The target was the bacterial small ribosomal subunit protein bS16: MAVKLRLKRVGARNTPAYRIVATDGRNPRDGRPKEELGTYEPLSKNEPNFSINLERAEYWLSVGAQPSDTVRSFIRKARRASKAADA

The starting antibody Fv, numbered sequentially along each chain, was: VH: EVQLVESGGGLVKPGGSLRLSCAASGFTVKRNTMHWVRQTPEKRLEWVATIIAESGKTYFPDSVKGRFTISRDNAKNSLYLQMNSLRAEDTAVYYCARGKPLVVGMKNYPMTVWGQGTTVTVSS VL: DIVMTQTPLSLSVTPGQPASISCKSSQRLLEIRGFIGLNWYLQKPGQSPQLLIYYAKYRYSGVPDRFSGSGSGTDFTLKISRVEAEDVGVYYCMQEDQYPYTFGGGTKVEIK

The two are predicted to dock like this:
């Protein structure tokens, strides 16, 4: 089963917080991930309200990892930011 | 190819001034956080200045604050360090560096590219 | 200011053997949004510094996998699993947790 890039909840009920993780698709949802790629705090006022190591995310994609829709959106935003800096 | 080339170093008497230049190629200076770091004769590294991508907000350690200014010229794609009221302790090799937020959403800027350095000697 | 203390000051290593470099900060470096502002640089003889490890544990592009970084709080470590001739130089840690940014004093690695 391919690796998945997804959110792992770590926050309290009223304080949603997530880790962005690369994990074996057969692992339990709350199991130990292969790698933590960043964080997501949906209620945060920070812009962006997530952090992601794009280089590590791109590695996992290159070896066939499947991102969730939310993580895919974060990767697209990160790619745009990286292109702007390199321009 | 990403490249940084420093120039403008030389011998200056205490109290004098010197302007260092850093020509960048392969990326746009304005879109990147840029740093100056110096290396003393004892081989210690010391952070000297940062200018933040886009906004141009600047930061300095107390040892140079008020004496040094950092700026950029977007038309020449260049970074500058203006050094005034120079002291013997400012003697060092000065490097410019590109700071890149390798993790999106962070305000830390690891120095991913360094120039070859330019030597400043402050001596009577 | 955060003082960064490296040990040892120098290492002489037989090729193919491991090396370990310690970097200790005078105060706790915070984990912000899952990352710690601690970087490692290598300055090879006659060259400018180059980035090896960013955010305590991530290898920068092009850095061989024999290099690894670890640590949190005040204690950080750079390891080289098998030292090669090209690894000779001075290794510096640097904190970006707060201004002013500060470097460790350096660790010289040599081949014997």
């Amino acid at each position: 089963m391919a690796v998945k890039l997804r959110l792992k909840r770590v926050g309290a009920r009223n304080t949603p917080a997530y880790r962005i993780v690369a994990t074996d698709g057969r692992n339990p949802r709350d199991g130990r991930p292969k790698e933590e790629l960043g964080t997501y705090e949906p209620l945060s006022k920070n812009e962006p309200n997530f952090s992601i190591n794009l280089e590590r995310a791109e590695y996992w994609l290159s070896v066939g990892a499947q991102p969730s829709d939310t993580v895919r959106s974060f990767i697209r935003k990160a790619r745009r930011a990286s292109k702007a800096a390199d321009a | 190819e990403v490249q940084l080339v420093e120039s403008g170093g030389g011998l200056v008497k205490p109290g004098g001034s010197l302007r260092l230049s850093c020509a960048a190629s392969g990326f746009t200076v304005k879109r990147n956080t840029m740093h100056w770091v110096r290396q003393t004769p004892e081989k210690r590294l010391e952070w000297v200045a940062t200018i933040i991508a886009e906004s141009g907000k600047t930061y300095f350690p107390d040892s140079v604050k008020g004496r040094f200014t950092i700026s950029r010229d977007n038309a020449k794609n260049s970074l500058y360090l203006q050094m005034n009221s120079l002291r013997a302790e400012d003697t060092a090799v000065y490097y410019c560096a590109r700071g890149k937020p390798l993790v999106v959403g962070m305000k830390n800027y690891p120095m991913t590219v360094w120039g070859q350095g330019t030597t400043v000697t402050v001596s009577s | 200011d955060i003082v960064m203390t490296q040990t040892p000051l120098s290492l002489s290593v037989t090729p193919g053997q491991p090396a370990s470099i310690s970097c200790k900060s005078s105060q706790r470096l915070l984990e912000i949004r899952g990352f710690i502002g601690l970087n490692w640089y290598l300055q090879k003889p006659g060259q400018s510094p180059q980035l090896l490890i960013y955010y305590a544990k991530y290898r920068y592009s092009g850095v061989p996998d024999r290099f690894s970084g670890s640590g949190s709080g005040t204690d950080f470590t750079l390891k080289i699993s098998r030292v090669e001739a090209e690894d000779v130089g001075v290794y510096y840690c640097m904190q970006e947790d707060q201004y002013p940014y500060t470097f460790g004093g350096g660790t010289k690695v040599e081949i014997k």

All structures and binding effects described here were computed, and it would take experiments to confirm them.

The first trial, light Y54R/R59V, sharply decreased predicted affinity. Light Y54, a framework residue, had rested against target N53 and hydrogen-bonded to N53 and E55, while light R59 in CDR-L2 only grazed E55. The variant could not be placed reliably on the target. Losing the tyrosine seemed the likelier cause, although the two swaps were not tested separately.

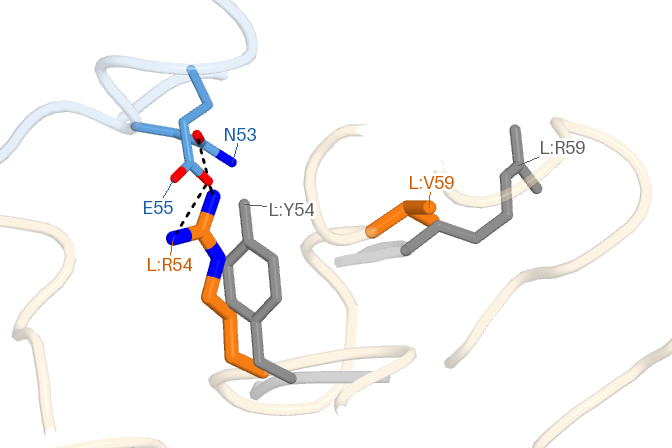
Light Y54R/R59V beside target N53 and E55, with old side chains in gray, new ones in orange and target residues in blue. Only one of the repeated predictions is pictured each time, with dashes for its possible hydrogen bonds; the discussion ignores those that don't recur across predictions.

Light R33G, in CDR-L1, was expected to be a weaker binder than the starting design, still the incumbent. The arginine had hydrogen-bonded through its main chain to target T39 and S51, and through its side chain to the backbone of target P48 and F50. Glycine merely brushed target R19 and T39. Even the main-chain bonds went, suggesting that the side chain had helped hold the loop in place.

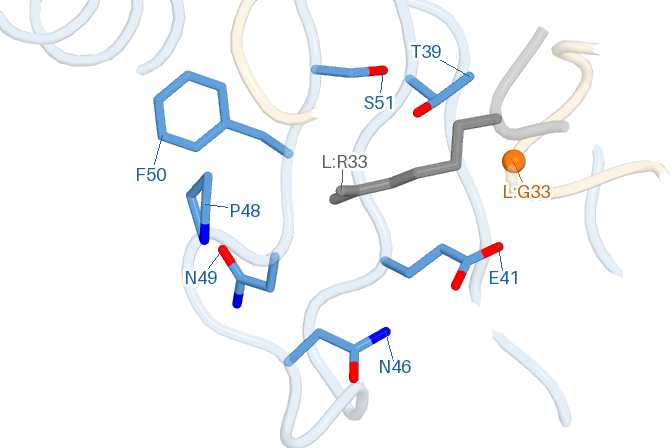
Light R33G with nearby target residues, including T39, P48, F50 and S51.

Light R33H, at the same position, underperformed the incumbent by a wide margin in silico, and no dependable binding mode emerged. Histidine can donate hydrogen bonds, but it is shorter than arginine and mostly neutral, so it probably could not serve the backbone carbonyls of target P48 and F50 in the same way.

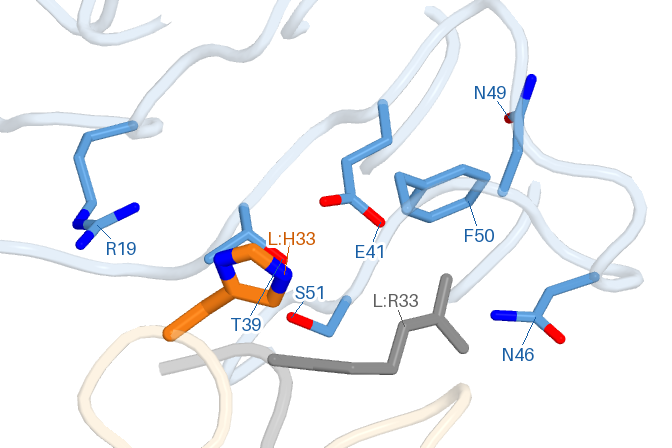
Light R33H overlaid on the earlier design's pose, near target T39, N49, F50 and S51.

The swap light S61H, in CDR-L2, left predicted affinity essentially unchanged. Serine and histidine both just skimmed target E55, so the larger side chain found nothing new to hold. The starting design remained the incumbent.

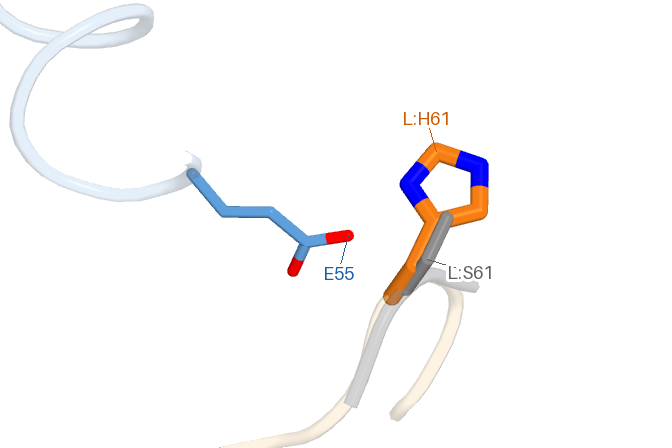
Light S61H next to target E55.

With light F35N, in CDR-L1, predicted affinity fell steeply. The phenylalanine had lain against target G38 and N53, where the glycine's lack of a side chain leaves room for a flat ring on the strand surface. Asparagine made only glancing contact with target S51. Light R33 gained packing on S51 but lost its bond to target T39, and light Y54 lost its bond to target E55, so the ring appeared to support the surrounding contacts too.

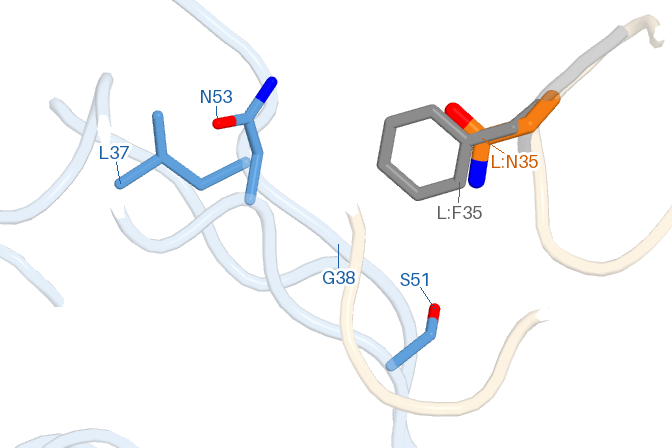
Light F35N with target L37, G38, S51 and N53.

Heavy V103F, in CDR-H3, was expected to be a much weaker binder. The valine had nestled against target I52 and N53, right beside the backbone pairing of heavy V104 with I52. The variant gave no trustworthy complex to inspect, but a phenyl ring may have been too bulky for a place where the two main chains came so close.

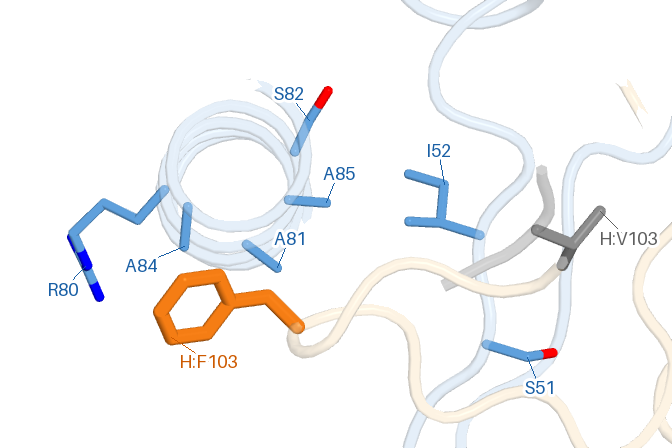
Heavy V103F overlaid on the earlier design's pose, near target S51, I52, A81 and A85.

Light R33Y brought a large decrease in predicted affinity, and its position on the target was left uncertain. Tyrosine has length, but lacks the flexible, charged end that arginine had offered to the backbone of target P48 and F50. Both ring-bearing replacements fared worse than glycine, suggesting that an ill-fitting ring here cost more than an absent side chain.

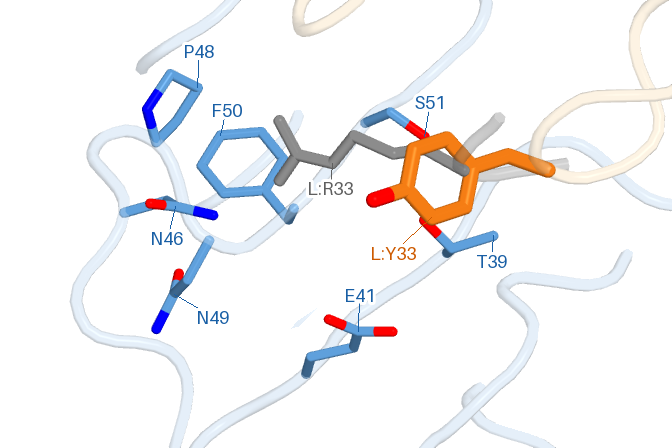
Light R33Y among target residues including T39, P48, F50 and S51.

Heavy K100Y, in CDR-H3, outperformed the starting design in silico and became the incumbent. The lysine had formed a salt bridge with target D86, at the end of the C-terminal helix. Tyrosine hydrogen-bonded to D86 instead and settled against both A85 and D86. Packing also appeared between heavy P101 and target A85, heavy V104 and target A81, and light R33 and target F50. This alanine-rich helix seemed to reward a close-fitting surface more than an exposed charge pair.

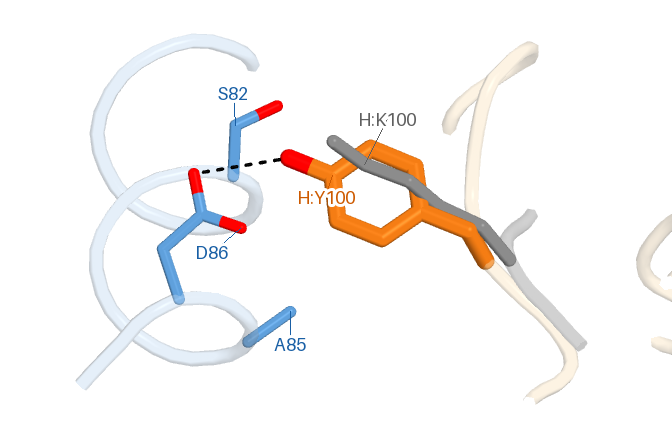
Heavy K100Y with target S82, A85 and D86.

On that background, heavy N32L/Y100R greatly decreased predicted affinity. Arginine restored a salt bridge to target D86 and hydrogen-bonded to S82, while leucine, in CDR-H1, replaced the asparagine's bond to the backbone of target A85 with simple packing. Meanwhile heavy T28 lost its backbone pairing with target A87, and heavy R98 lost both its bond to A85 and its salt bridge to D86. Together the swaps apparently unsettled the network around the target's C-terminus, though neither could be blamed alone.

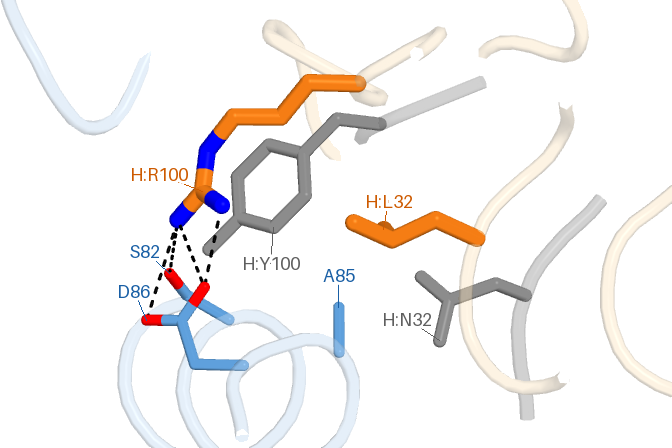
Heavy N32L/Y100R beside target S82, A85 and D86.

Light L30P/Y60R was expected to be a stronger binder than the incumbent, and both swaps were carried forward with heavy K100Y. Light Y60, in CDR-L2, had made no lasting contact, whereas arginine lay along target E55 and formed a salt bridge with it. Heavy L102 gained a backbone pairing with target L54, and light Y54 and Y58 gained packing on target E55 and E35 respectively, although light R33 gave up a bond to the backbone of target N49. The new charge pair was the most obvious explanation. Light position 30 had no stable contact before or after, but proline could have contributed by stiffening CDR-L1.

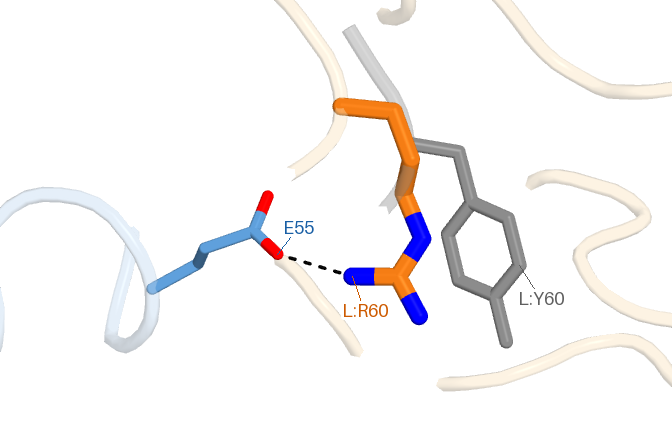
Light Y60R next to target E55.

Heavy Y100F/light Y54W underperformed the new incumbent badly in silico, without yielding a reliable complex. Both swaps kept an aromatic ring but removed a hydroxyl. Heavy Y100 had hydrogen-bonded to target D86, and light Y54 to target N53 and E55. Loss of those bonds or the extra bulk of tryptophan could have been responsible, and the trial did not distinguish between them.

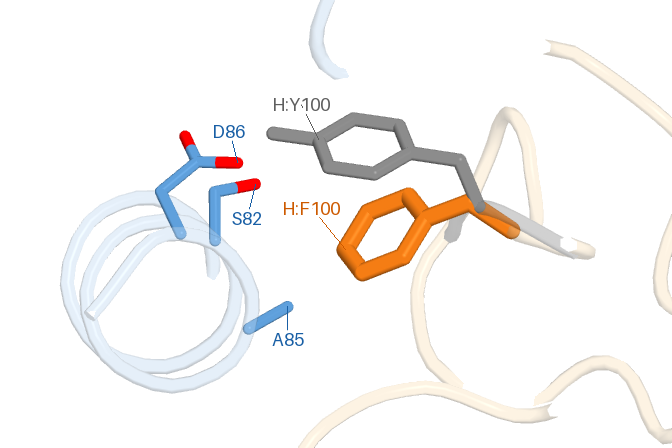
Heavy Y100F overlaid on the earlier design's pose, with target S82, A85 and D86.

Heavy N108H made no appreciable difference to predicted affinity and was not kept. Although the position lay in CDR-H3, neither asparagine nor histidine engaged the target consistently.

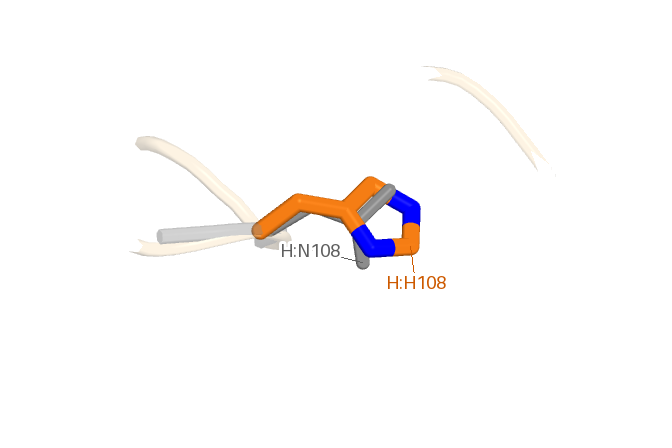
Heavy N108H, with no target residue near enough to draw.

Predicted affinity dropped substantially with heavy L102I/light Y54G. Isoleucine kept the backbone pairing with target L54 but lost the leucine's packing on E55. Glycine gave up all of the tyrosine's packing and hydrogen bonding with target N53 and E55. Both swaps thus uncovered E55, and either may have mattered. Every replacement of light Y54 had now accompanied a large predicted loss, though always alongside a second swap.

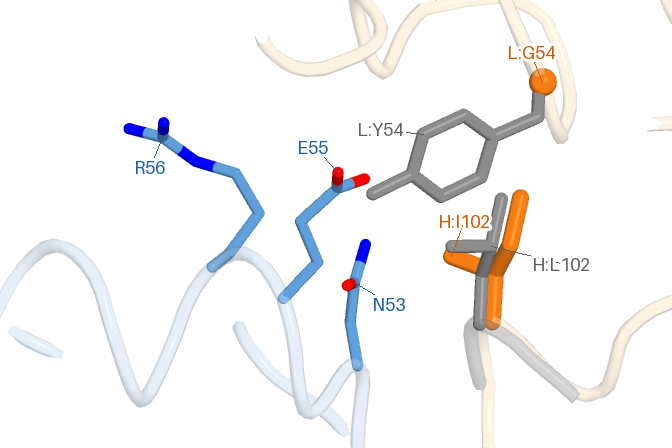
Heavy L102I/light Y54G with target N53, E55 and R56.

Heavy K30R, in CDR-H1, performed on a par with the incumbent in silico and was not retained. The swap preserved the positive charge, and neither side chain held a persistent contact with the target.

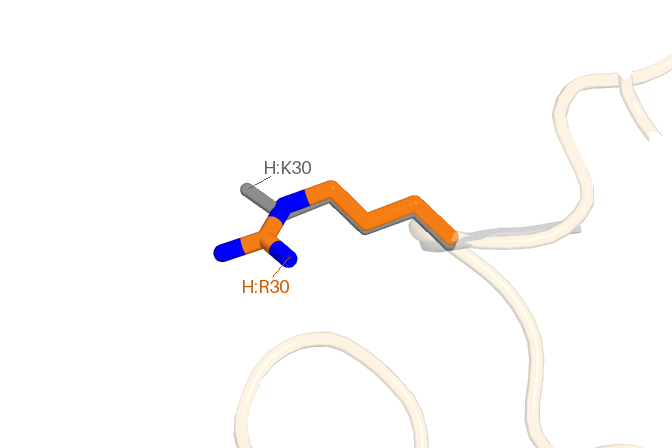
Heavy K30R, with no target residue within drawing distance.

Heavy V103F/light G34S was expected to be a far weaker binder. Phenylalanine still sat against target I52 and N53, and the serine in CDR-L1 hydrogen-bonded to target R19, which glycine had only brushed. However, light E31 lost its salt bridge to R19, and heavy P101 and V104 lost their packing on target A85 and A81. Since heavy V103F had already fared poorly alone, the ring plausibly pushed CDR-H3 away from the helix. The serine's own effect remained unresolved.

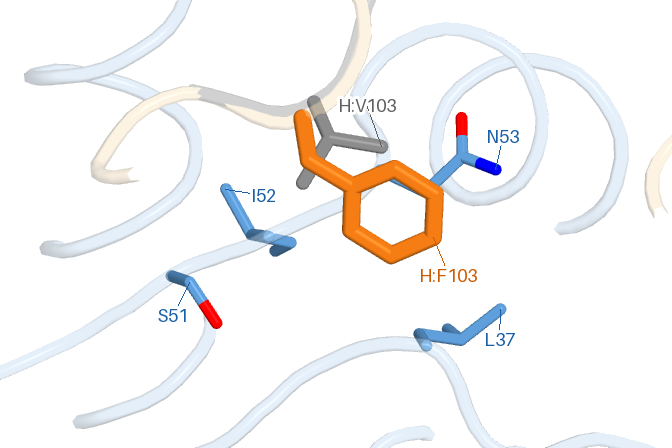
Heavy V103F with target L37, S51, I52 and N53.

With heavy I52E/Y109H, predicted affinity stayed about level, and the incumbent stood. Neither position, in CDR-H2 and CDR-H3 respectively, had a steady partner on the target before or after, which probably explained why such different chemistry was tolerated.

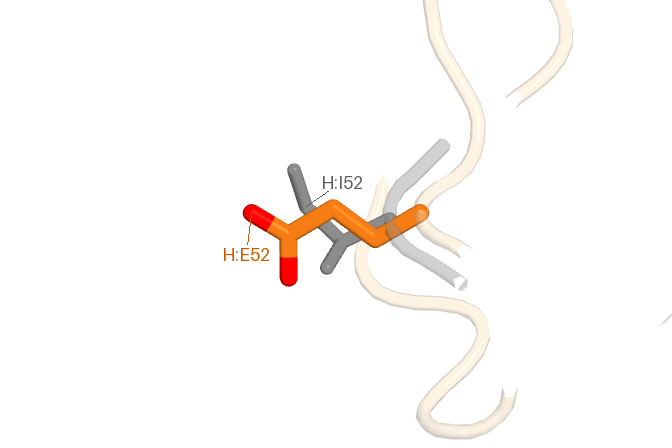
Heavy I52E, with no target residue close enough to appear.

The best design overall therefore carried heavy K100Y and light L30P/Y60R. Its interface was modelled with confidence, and it was expected to be a much stronger binder than the starting Fv.

Its sequence was: VH: EVQLVESGGGLVKPGGSLRLSCAASGFTVKRNTMHWVRQTPEKRLEWVATIIAESGKTYFPDSVKGRFTISRDNAKNSLYLQMNSLRAEDTAVYYCARGYPLVVGMKNYPMTVWGQGTTVTVSS VL: DIVMTQTPLSLSVTPGQPASISCKSSQRLPEIRGFIGLNWYLQKPGQSPQLLIYYAKYRRSGVPDRFSGSGSGTDFTLKISRVEAEDVGVYYCMQEDQYPYTFGGGTKVEIK

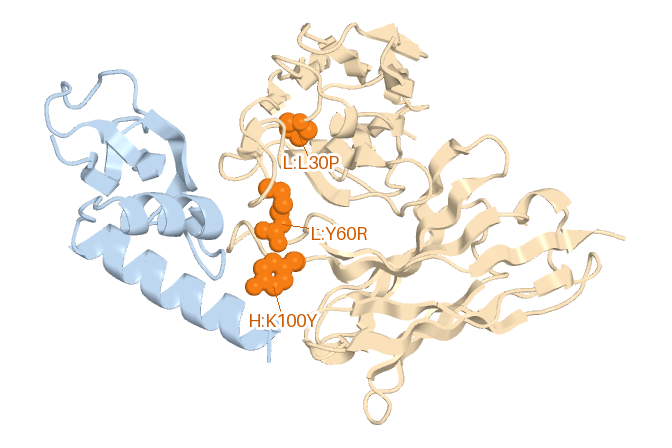
The whole final complex, with the target in pale blue, the binder in pale orange and side chains that differ from the start as orange spheres.

Taken together, the predictions favored a binder that paired its backbone with target I52 and L54, through heavy V104 and L102, and kept a compact valine between them at heavy 103. Beside that strand, they favored arginine at light 33 to reach the backbone of target P48 and F50, and a flat hydrophobic ring at light 35 over target G38 and N53. Target E55 was best served by tyrosine at light 54 and a positive partner at light 60, the latter tested only together with light L30P. At the target's C-terminus, the preference was for tyrosine at heavy 100, combining packing with a hydrogen bond to D86, while heavy T28, N32 and R98 kept their polar hold on A85 through A87.

The predictions argued against replacing light R33 with glycine or a ring, putting a bulky aromatic at heavy 103, or making light 35 small and polar. They also disfavored every combination that removed the tyrosine at light 54 or heavy 100, even for another aromatic. Swaps at the fringe of the interface or beyond it mostly changed little, and a new hydrogen bond or salt bridge did not pay when the established contacts with the C-terminal helix were lost.